The antibody Fv studied here covers a helical patch and its neighboring loops on the cysteine-rich CPCC domain-containing protein of Oerskovia douganii. All structures are modeled, so every effect on binding is a prediction, not a measurement.

Target sequence: MTVGSARPENFPCPCCGYLVFESRPGSQSICPVCFWEDDEMQLRWPLLAGCSNKVSLVEAQANYQLLGASEERFLTKVRIAEKCESRSPGWRVIDLSRDIFEATLESWRPWPKDRVVLYWWTPQFWNLHPRLD

Starting design: VH: QVQLQQSGPELVRPGVSVKISCKGSGHSSTRQATHWVRQSHVKSLEWIGVIRADDEEANYNQRFKGKATMTVDKSSSTAYLELARLTSEDSAIYYCSRYDTEDDKLVKYWGQGTTLTVSS VL: DIMLTQSPLSLPVSLGDQASISCRSSQGPLHLNLSSFFEWYLQKPGQSPKLLIYKVSKRSSGVPDRFSGSGSGTDFILKISRVEAEDLGVYYCFQAYGNRITFGGGTKLEIK

Here is the predicted structure of the unmutated complex.
């Protein structure tokens, strides 16, 4: 019985957690809630700055938490999430003491086939096991 | 142009609760996060917490968990701080504030402060 | 808990002097390329605090260039190259990292 098994949900902005992107990581769409641009490099390497976004993802998250936007210059451009824009279940900011990310941009590890495994807050996160002990 | 107007002073007895309001106007009234800070002679400035326009995004200073509750009423562009189980140690001036930008530089707007006096 | 220790607690100056106020964070270096929220505020008598410096060294709008901030690791300094009467008041440092947010205890800048 499949009623309202709906169209695919939108994808989360990793900076604010709201389901605002129409495609998987790398769309280069701009989040209307926090003004983060969907750059898969900065999702895979959250300390990387100076790509599509001037600030790193980790810095953008801190900005959003304390200011309300990914960068101060966007404070006049952002909006609050609409009712239809829910937050991804379990979304949280990155905790670098717990969440494991690749140390180098030039990693030999191939890109995952499905980039949603780059979402650190989900059970499918591709780095869940390496160094948590 | 952005203005933060806080509710007036409160004189209350220990053990009660109080709710302080912070109403914004201008372009930034509902989009920016609202910070709450208190100031007393003993502790000087203490950060209480920050709340974004929905309640799910509230972050509290650990020292105020259980004491303070922050909420926002989007329809009136008003942030609220409720303080529970008041003691004389809660006597302070309570400020709200919000970040904004002017000429591509960060600024912070502050309310005028709400004096809370908890008397025995 | 982050503790911010300011020194001196009181700084008497003559108008035109250079002033330096320091703030030391109990939070050790995190070895992260993060811009922490490190800010300086001035509170003049009877007024709300006003943001002077953000991101360690950037001046807020309308802040004169005689104010400069610097620092790294755990040690931060606010300098005023030539103190003017409107600079008198209490200066606070502020640091935020995650949910660890605090103000320093304050430094009163006053005329000798």
């Amino acid at each position: 019985m499949t009623v309202g098994s709906a169209r695919p949900e939108n994808f989360p902005c990793p900076c604010c957690g709201y389901l605002v992107f129409e495609s998987r990581p790398g769309s280069q769409s701009i989040c209307p809630v926090c003004f983060w641009e969907d750059d898969e490099m900065q999702l895979r390497w959250p300390l990387l700055a100076g790509c599509s976004n001037k600030v790193s993802l980790v810095e953008a998250q801190a900005n959003y938490q304390l200011l309300g936007a990914s960068e101060e210059r966007f404070l006049t451009k952002v909006r609050i999430a609409e009712k239809c824009e829910s937050r991804s279940p379990g979304w949280r900011v990155i905790d670098l003491s717990r969440d494991i990310f690749e140390a180098t941009l030039e990693s030999w590890r191939p890109w995952p086939k499905d980039r949603v495994v780059l979402y650190w807050w989900t059970p499918q996160f591709w780095n869940l096991h390496p160094r948590l002990d | 142009q952005v203005q933060l107007q806080q509710s007036g002073p409160e004189l209350v007895r220990p053990g009660v609760s109080v709710k302080i309001s912070c109403k914004g106007s201008g372009h930034s009234s509902t989009r920016q996060a609202t910070h709450w800070v208190r100031q007393s002679h003993v502790k000087s400035l203490e950060w209480i917490g920050v709340i974004r326009a929905d309640d799910e995004e509230a972050n509290y200073n650990q020292r105020f968990k259980g004491k303070a509750t922050m909420t926002v009423d989007k329809s009136s562009s008003t942030a609220y701080l409720e303080l529970a189980r008041l003691t004389s140690e809660d006597s302070a001036i309570y400020y709200c504030s919000r970040y904004d930008t002017e000429d591509d530089k960060l600024v912070k707007y502050w309310g005028q402060g709400t004096t809370l006096t908890v008397s025995s | 808990d982050i503790m911010l220790t300011q020194s001196p607690l009181s700084l008497p100056v003559s108008l035109g002097d250079q002033a330096s106020i320091s703030c030391r964070s109990s939070q050790g270096p995190l070895h992260l390329n993060l811009s922490s929220f490190f800010e300086w505020y001035l509170q003049k008598p009877g007024q709300s605090p006003k943001l002077l410096i953000y991101k360690v060294s950037k001046r807020s709008s309308g802040v004169p260039d005689r104010f400069s901030g610097s620092g790294s690791g755990t040690d931060f300094i606010l300098k005023i190259s030539r103190v003017e009467a409107e600079d008198l008041g209490v200066y606070y440092c502020f640091q935020a990292y995650g949910n660890r947010i605090t103000f320093g205890g304050g430094t009163k800048l006053e005329i000798k």

Binder residues carry H: (heavy chain) or L: (light chain) and are numbered sequentially along each chain. Unprefixed residues belong to the target. Each trial builds on the running best, initially the starting design, and is compared with it.

## Trial 1

H:T30N replaces a CDR-H1 threonine that grazes Ile80, and L:S35Q a CDR-L1 serine with no lasting target contact. Predicted binding is essentially unchanged, and neither substitution is kept. Neither new residue engages the target, which probably explains the indifference. Nearby, H:Gln32 meets Ile80, while H:Ala33 loses its backbone hydrogen bond to Leu67.

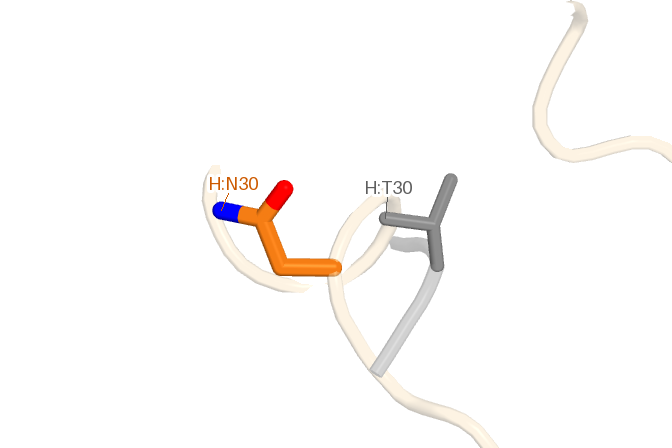
H:T30N has no target residue near enough to draw; close-ups show old side chains in gray, new ones in orange and target residues in blue. Only one of the repeated predictions is pictured each time, with dashes for its possible hydrogen bonds; some don't hold up in repeat predictions, and the text doesn't count them.

## Trial 2

H:E57V changes a CDR-H2 glutamate with no stable contact. L:F37V shrinks a CDR-L1 phenylalanine lying against Ala62, Asn63, Leu66 and Leu67. The result is a large predicted loss, and the pair is dropped. No reliable binding pose emerges. Valine may be too short to cover the helix as the ring does, though the lost charge could also matter.

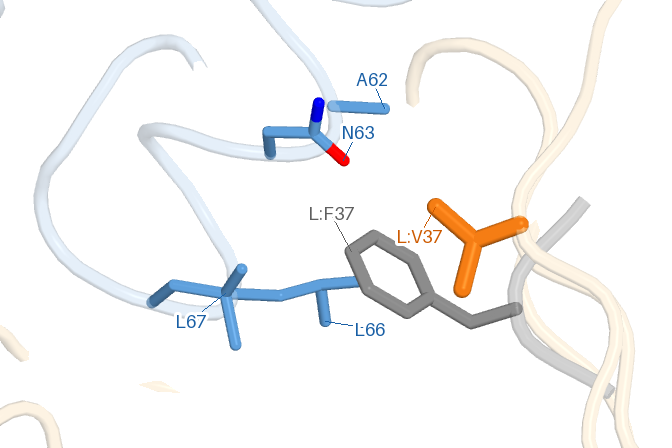
L:F37V is shown with Ala62, Asn63, Leu66 and Leu67.

## Trial 3

H:H35V removes a CDR-H1 histidine that touches Leu66 and hydrogen-bonds to its backbone, while L:S35Y enlarges the noncontacting serine. The pair is predicted to be severely damaging and is discarded. Neither newcomer holds a contact, and the hydrogen bonds from H:Arg52 to Gln65 and H:Ala33 to Leu67 disappear. A valine side chain cannot hydrogen-bond, so a lost anchor is a plausible cause.

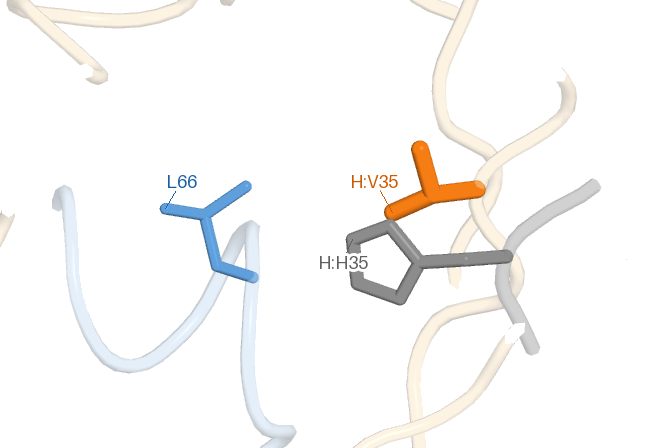
H:H35V is shown with Leu66.

## Trial 4

H:R31F accompanies L:S35Q. The CDR-H1 arginine rests on Thr76 and Val78 and hydrogen-bonds to the Val78 backbone, whereas the serine is free. The substitutions are predicted to be tolerated, without benefit, and are not retained. H:Phe31 merely brushes Ile80, and L:Gln35 stays unengaged. New contacts may compensate: H:Gln32 with Val78, H:Asp55 with Tyr18 and H:Tyr99 with Leu66.

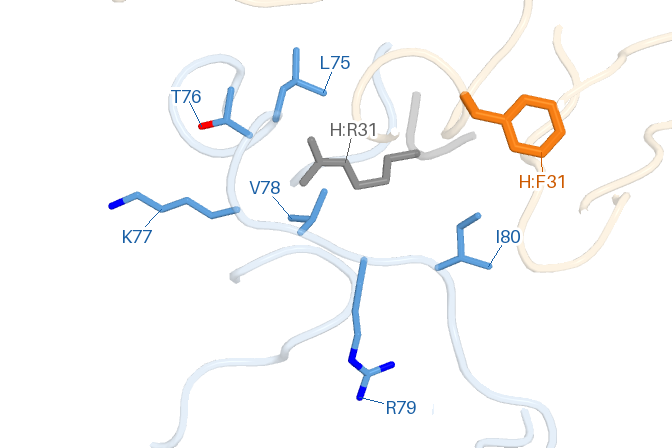
H:R31F is shown beside the target stretch from Leu75 to Ile80.

## Trial 5

H:N59D puts a charge on the CDR-H2 position that hydrogen-bonds to Gln65. L:F37Y adds a hydroxyl to the ring covering Ala62, Asn63, Leu66 and Leu67. Predicted binding is reduced, so the starting design stands. H:Asp59 hardly reaches Gln65. L:Tyr37 hydrogen-bonds to Asn63 and the Glu59 backbone but leaves Leu67. The new bonds may not repay the lost contacts and the cost of pulling a hydroxyl out of water.

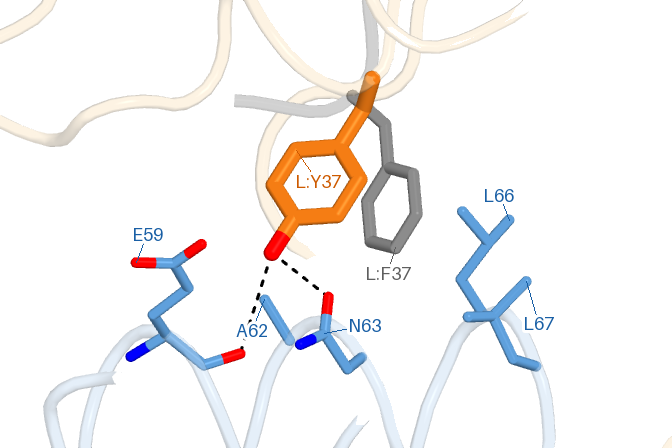
L:F37Y is shown with Glu59, Ala62, Asn63, Leu66 and Leu67.

## Trial 6

H:D100G removes a CDR-H3 side chain that skims Leu75 and Thr76, and L:K55L replaces the CDR-L2 lysine salt-bridged to Glu72. This design is expected to be a much weaker binder and is set aside. Its placement on the target is uncertain. Leucine cannot form the salt bridge and glycine may loosen the loop, so either could contribute.

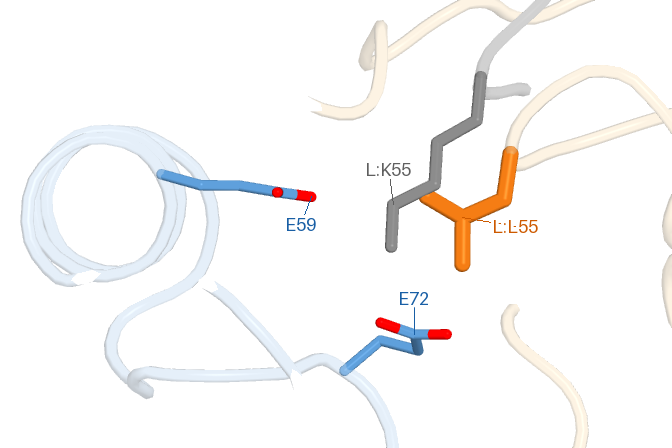
L:K55L is shown with Glu59 and Glu72.

## Trial 7

H:A33V enlarges a CDR-H1 alanine that touches Leu67 and shares a backbone hydrogen bond with it. H:D100T neutralizes the aspartate near Leu75 and Thr76. Predicted binding is improved, making this the running best. H:Val33 retains the Leu67 contact without the hydrogen bond, and H:Thr100 only grazes Leu75. Elsewhere, H:Asp55 meets Arg87 and L:Tyr54 meets Glu72, while H:Asn59 releases Gln65. A larger nonpolar group may suit Leu67, or removing a charge near Leu75 may help.

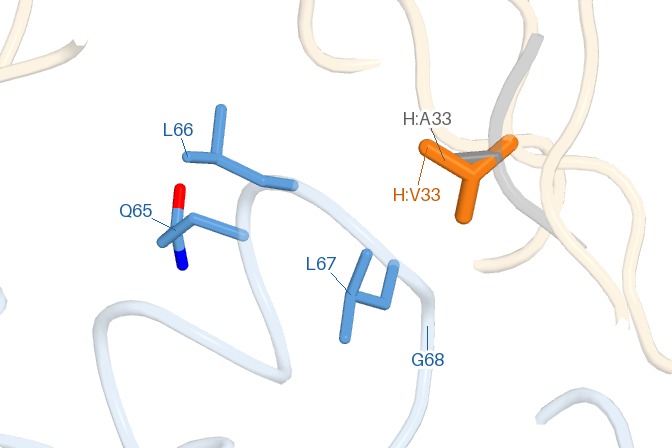
H:A33V is shown with Gln65, Leu66, Leu67 and Gly68.

## Trial 8

H:D54H changes a CDR-H2 aspartate that hydrogen-bonds to Tyr64 and touches Ile80. L:K55L removes the lysine, which now pairs with Glu59. The outcome is a predicted loss, and neither is kept. H:His54 contacts Ile80 and Ala81, bonding to the latter's backbone instead of Tyr64, and L:Leu55 sits against Glu72. As in trial 6, leucine is probably a poor match for this acidic surface.

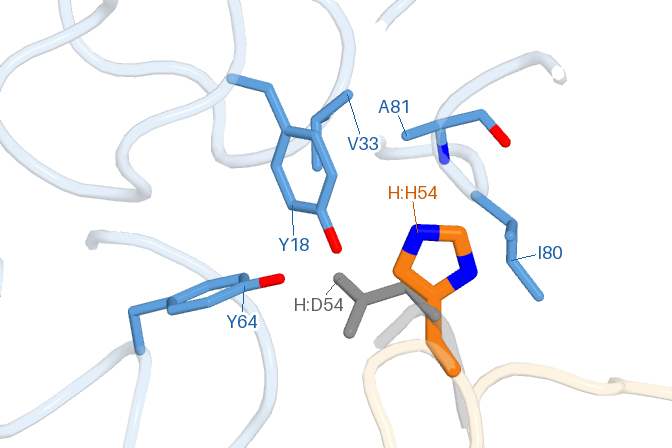
H:D54H is shown with Tyr18, Val33, Tyr64, Ile80 and Ala81.

## Trial 9

H:D54G removes the aspartate beside Tyr64 and Ile80. In CDR-H3, H:Y99N replaces the tyrosine on Leu67, and H:T101R the threonine on Thr76. Predicted binding is sharply reduced, and all three are dropped. H:Arg101 forms a salt bridge with Glu72 and touches Arg73 and Leu75, but H:Gly54 and H:Asn99 make only glancing contacts. H:Leu106 also leaves Leu67 and Glu72. The lost packing seems to outweigh the new charge pair.

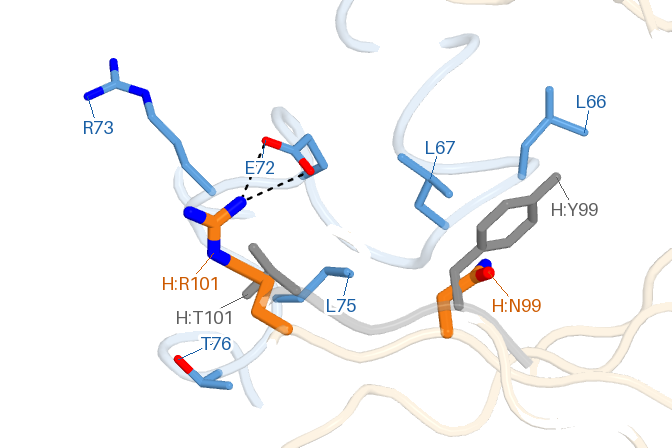
H:T101R and H:Y99N are shown with Leu66, Leu67, Glu72, Arg73, Leu75 and Thr76.

## Trial 10

H:Y99N again replaces the ring on Leu67, joined by H:L106Y at the CDR-H3 leucine touching Leu67 and Glu72, and L:F37L at the phenylalanine on Leu66. Together they are predicted to be highly damaging, so the running best stays. H:Asn99 touches Leu67 and bonds to the Leu66 backbone, and H:Tyr106 adds Leu75 to its contacts, but L:Leu37 only skims the helix. One new ring apparently cannot replace the two removed around the target's leucines.

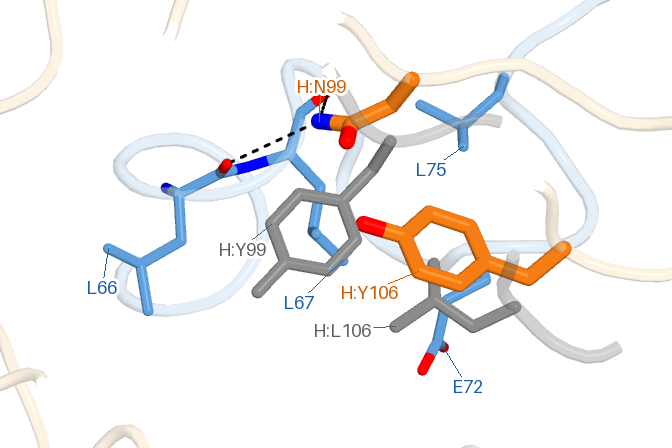
H:L106Y and H:Y99N are shown with Leu66, Leu67, Glu72 and Leu75.

## Trial 11

H:R31F replaces an arginine that now touches Leu75 and bonds to its backbone. H:R52F replaces the CDR-H2 arginine hydrogen-bonded to Gln65, and L:I101P a CDR-L3 isoleucine grazing Leu66. The combination is predicted to be advantageous and becomes the running best. H:Phe31 rests on Ile80 and H:Phe52 on Tyr64 and Gln65, while L:Pro101 has no lasting contact. H:Asp54 and H:Asp55 engage Tyr18. Aromatic packing and less positive charge near Arg87 may help, though no substitution is isolated.

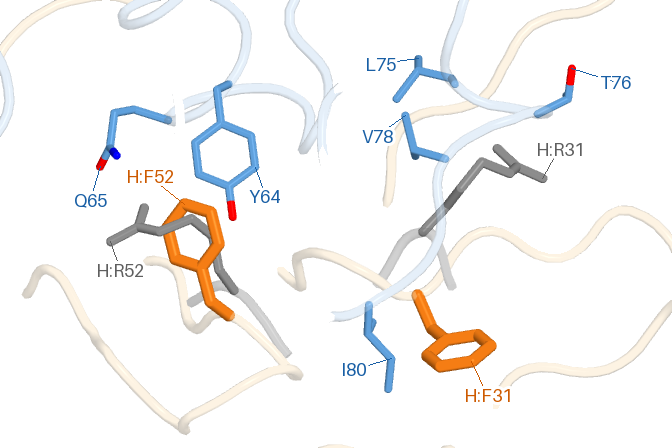
H:R52F and H:R31F are shown with Tyr64, Gln65, Leu75, Thr76, Val78 and Ile80.

## Trial 12

H:V33I enlarges the valine on Leu67 and Gly68, and H:H35W the histidine bonded to the Leu66 backbone. H:D54I replaces the aspartate touching Tyr18, Ile80 and Ala81. A large predicted loss follows, and none is retained. Modeling yields no dependable pose. Added bulk may crowd the helix, and tryptophan may be unable to reproduce the histidine's hydrogen bond.

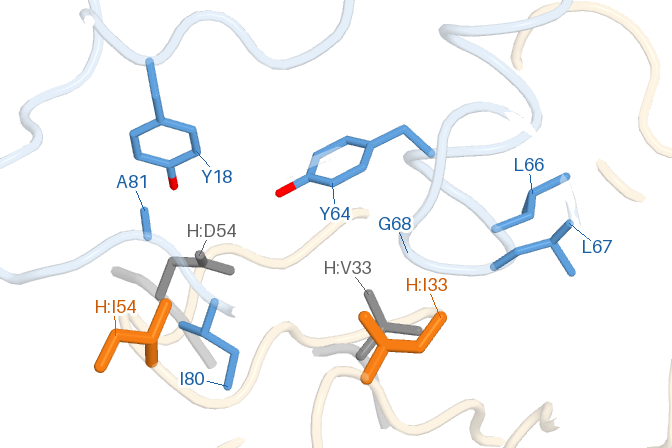
H:D54I and H:V33I are shown with Tyr18, Tyr64, Leu66, Leu67, Gly68, Ile80 and Ala81.

## Trial 13

H:Y99L replaces the tyrosine spanning Leu66 and Leu67, and L:Y54H a framework tyrosine lightly touching Glu72. The expected result is a far weaker binder, which is discarded. The complex cannot be modeled with confidence. Together with the asparagine trials, this suggests that H:99 needs a broad ring and that hydrophobicity alone is insufficient, although L:Y54H may share responsibility.

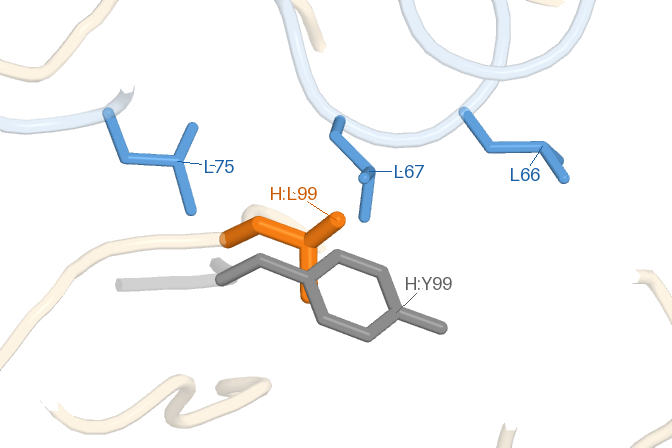
H:Y99L is shown with Leu66, Leu67 and Leu75.

## Trial 14

H:F52R restores arginine where phenylalanine lies on Tyr64 and Gln65, and H:A53V enlarges the next residue, which brushes Ile80. The pair is predicted to be damaging and is not kept. H:Val53 now packs against Ile80. H:Arg52 touches Tyr64 and regains a hydrogen bond to Gln65, but sits close to Arg87. Charge repulsion would fit both this result and trial 11, though the valine's effect is unresolved.

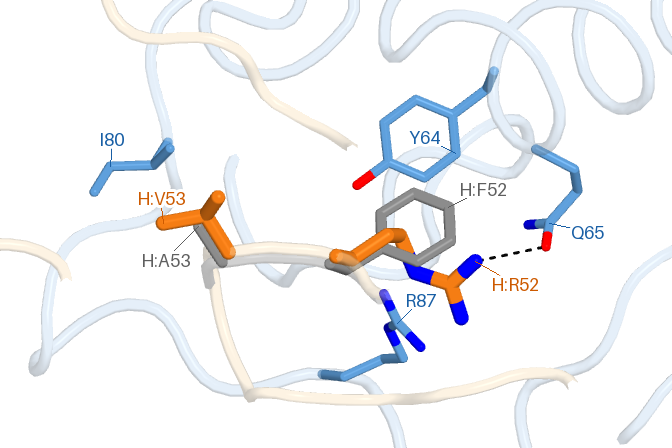
H:F52R and H:A53V are shown with Tyr64, Gln65, Ile80 and Arg87.

## Trial 15

H:D54S shortens the aspartate that touches Tyr18, Ile80 and Ala81 and bonds to the Ala81 backbone. L:G98H adds a side chain at a noncontacting CDR-L3 position. They bring a predicted gain and become the running best. H:Ser54 keeps the Tyr18 and Ala81 contacts, including the hydrogen bond, while L:His98 stays off the target. L:Phe94 meets Leu66 as L:Tyr97 leaves Ala62. Serine may fit without burying a charge, or histidine may reshape its loop; the contacts do not settle which.

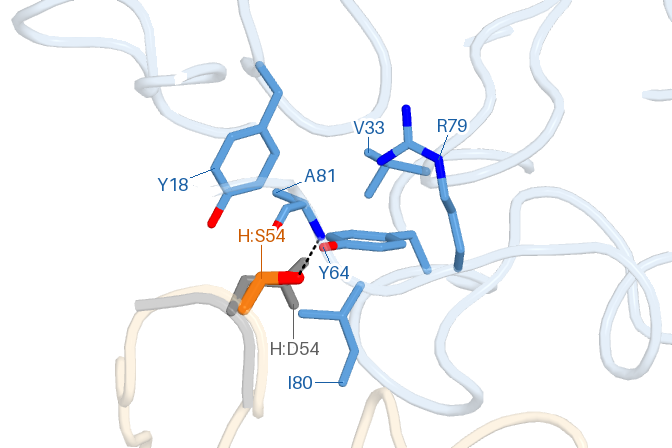
H:D54S is shown with Tyr18, Val33, Tyr64, Arg79, Ile80 and Ala81.

## Trial 16

H:Q32Y replaces the CDR-H1 glutamine on Gly68, H:E57D shortens the glutamate now salt-bridged to Arg87, and H:Y99I replaces the ring on Leu66 and Leu67. Predicted binding is greatly reduced, and the set is dropped. H:Tyr32 lies along Val78, Arg79 and Ile80, and H:Asp57 keeps the salt bridge and bonds to Tyr18. However, H:Ile99 touches only Leu67, H:Ser54 loses its Ala81 bond, and H:Asp55 loses its salt bridge to Arg87. The missing ring and a disturbed CDR-H2 are both plausible causes.

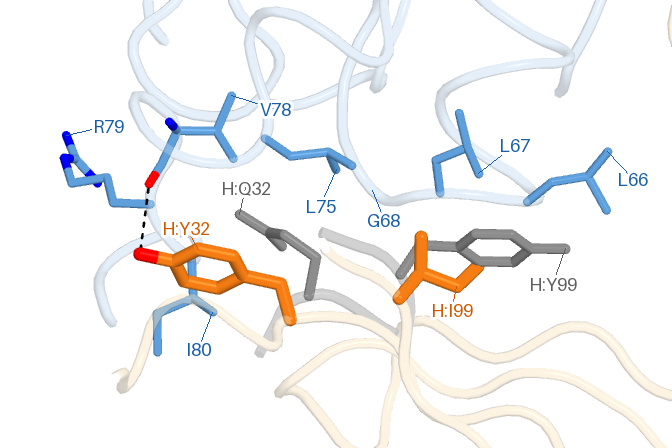
H:Q32Y and H:Y99I are shown with Leu66, Leu67, Gly68, Leu75, Val78, Arg79 and Ile80.

## The final design

The overall best comes from trial 15 and carries H:R31F, H:A33V, H:R52F, H:D54S, H:D100T, L:G98H and L:I101P. It has a confidently modeled interface and is expected to be a much stronger binder than the starting design.

Final sequence: VH: QVQLQQSGPELVRPGVSVKISCKGSGHSSTFQVTHWVRQSHVKSLEWIGVIFASDEEANYNQRFKGKATMTVDKSSSTAYLELARLTSEDSAIYYCSRYTTEDDKLVKYWGQGTTLTVSS VL: DIMLTQSPLSLPVSLGDQASISCRSSQGPLHLNLSSFFEWYLQKPGQSPKLLIYKVSKRSSGVPDRFSGSGSGTDFILKISRVEAEDLGVYYCFQAYHNRPTFGGGTKLEIK

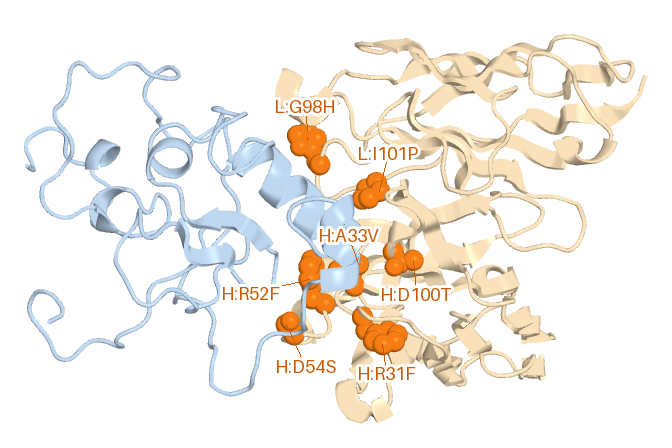
The final complex shows the target in pale blue, the binder in pale orange and side chains that differ from the start as orange spheres.

## What the target wants

Because substitutions always come in groups, these preferences are inferences. Around the helix bearing Leu66 and Leu67, the predictions favor tyrosine at H:99, phenylalanine at L:37, a modest nonpolar valine at H:33, and histidine at H:35 bonding to the Leu66 backbone. H:Leu106, L:Phe94 and L:Ala96 complete the packing around these leucines.

In CDR-H2, they favor a neutral ring at H:52 against Tyr64 and Gln65, and a small hydrogen-bonding residue at H:54 beside Tyr18 and Ala81. Complementary charges flank this center: H:Asp55 and H:Glu57 pair with Arg87, and L:Lys55 and L:Lys58 with Glu72.

The predictions argue against removing the rings at H:99 or L:37, replacing H:His35, making L:55 hydrophobic, or placing positive charge near Arg87. Extra hydrogen bonds and salt bridges bring no predicted gain in the designs that also give up packing on the central leucines.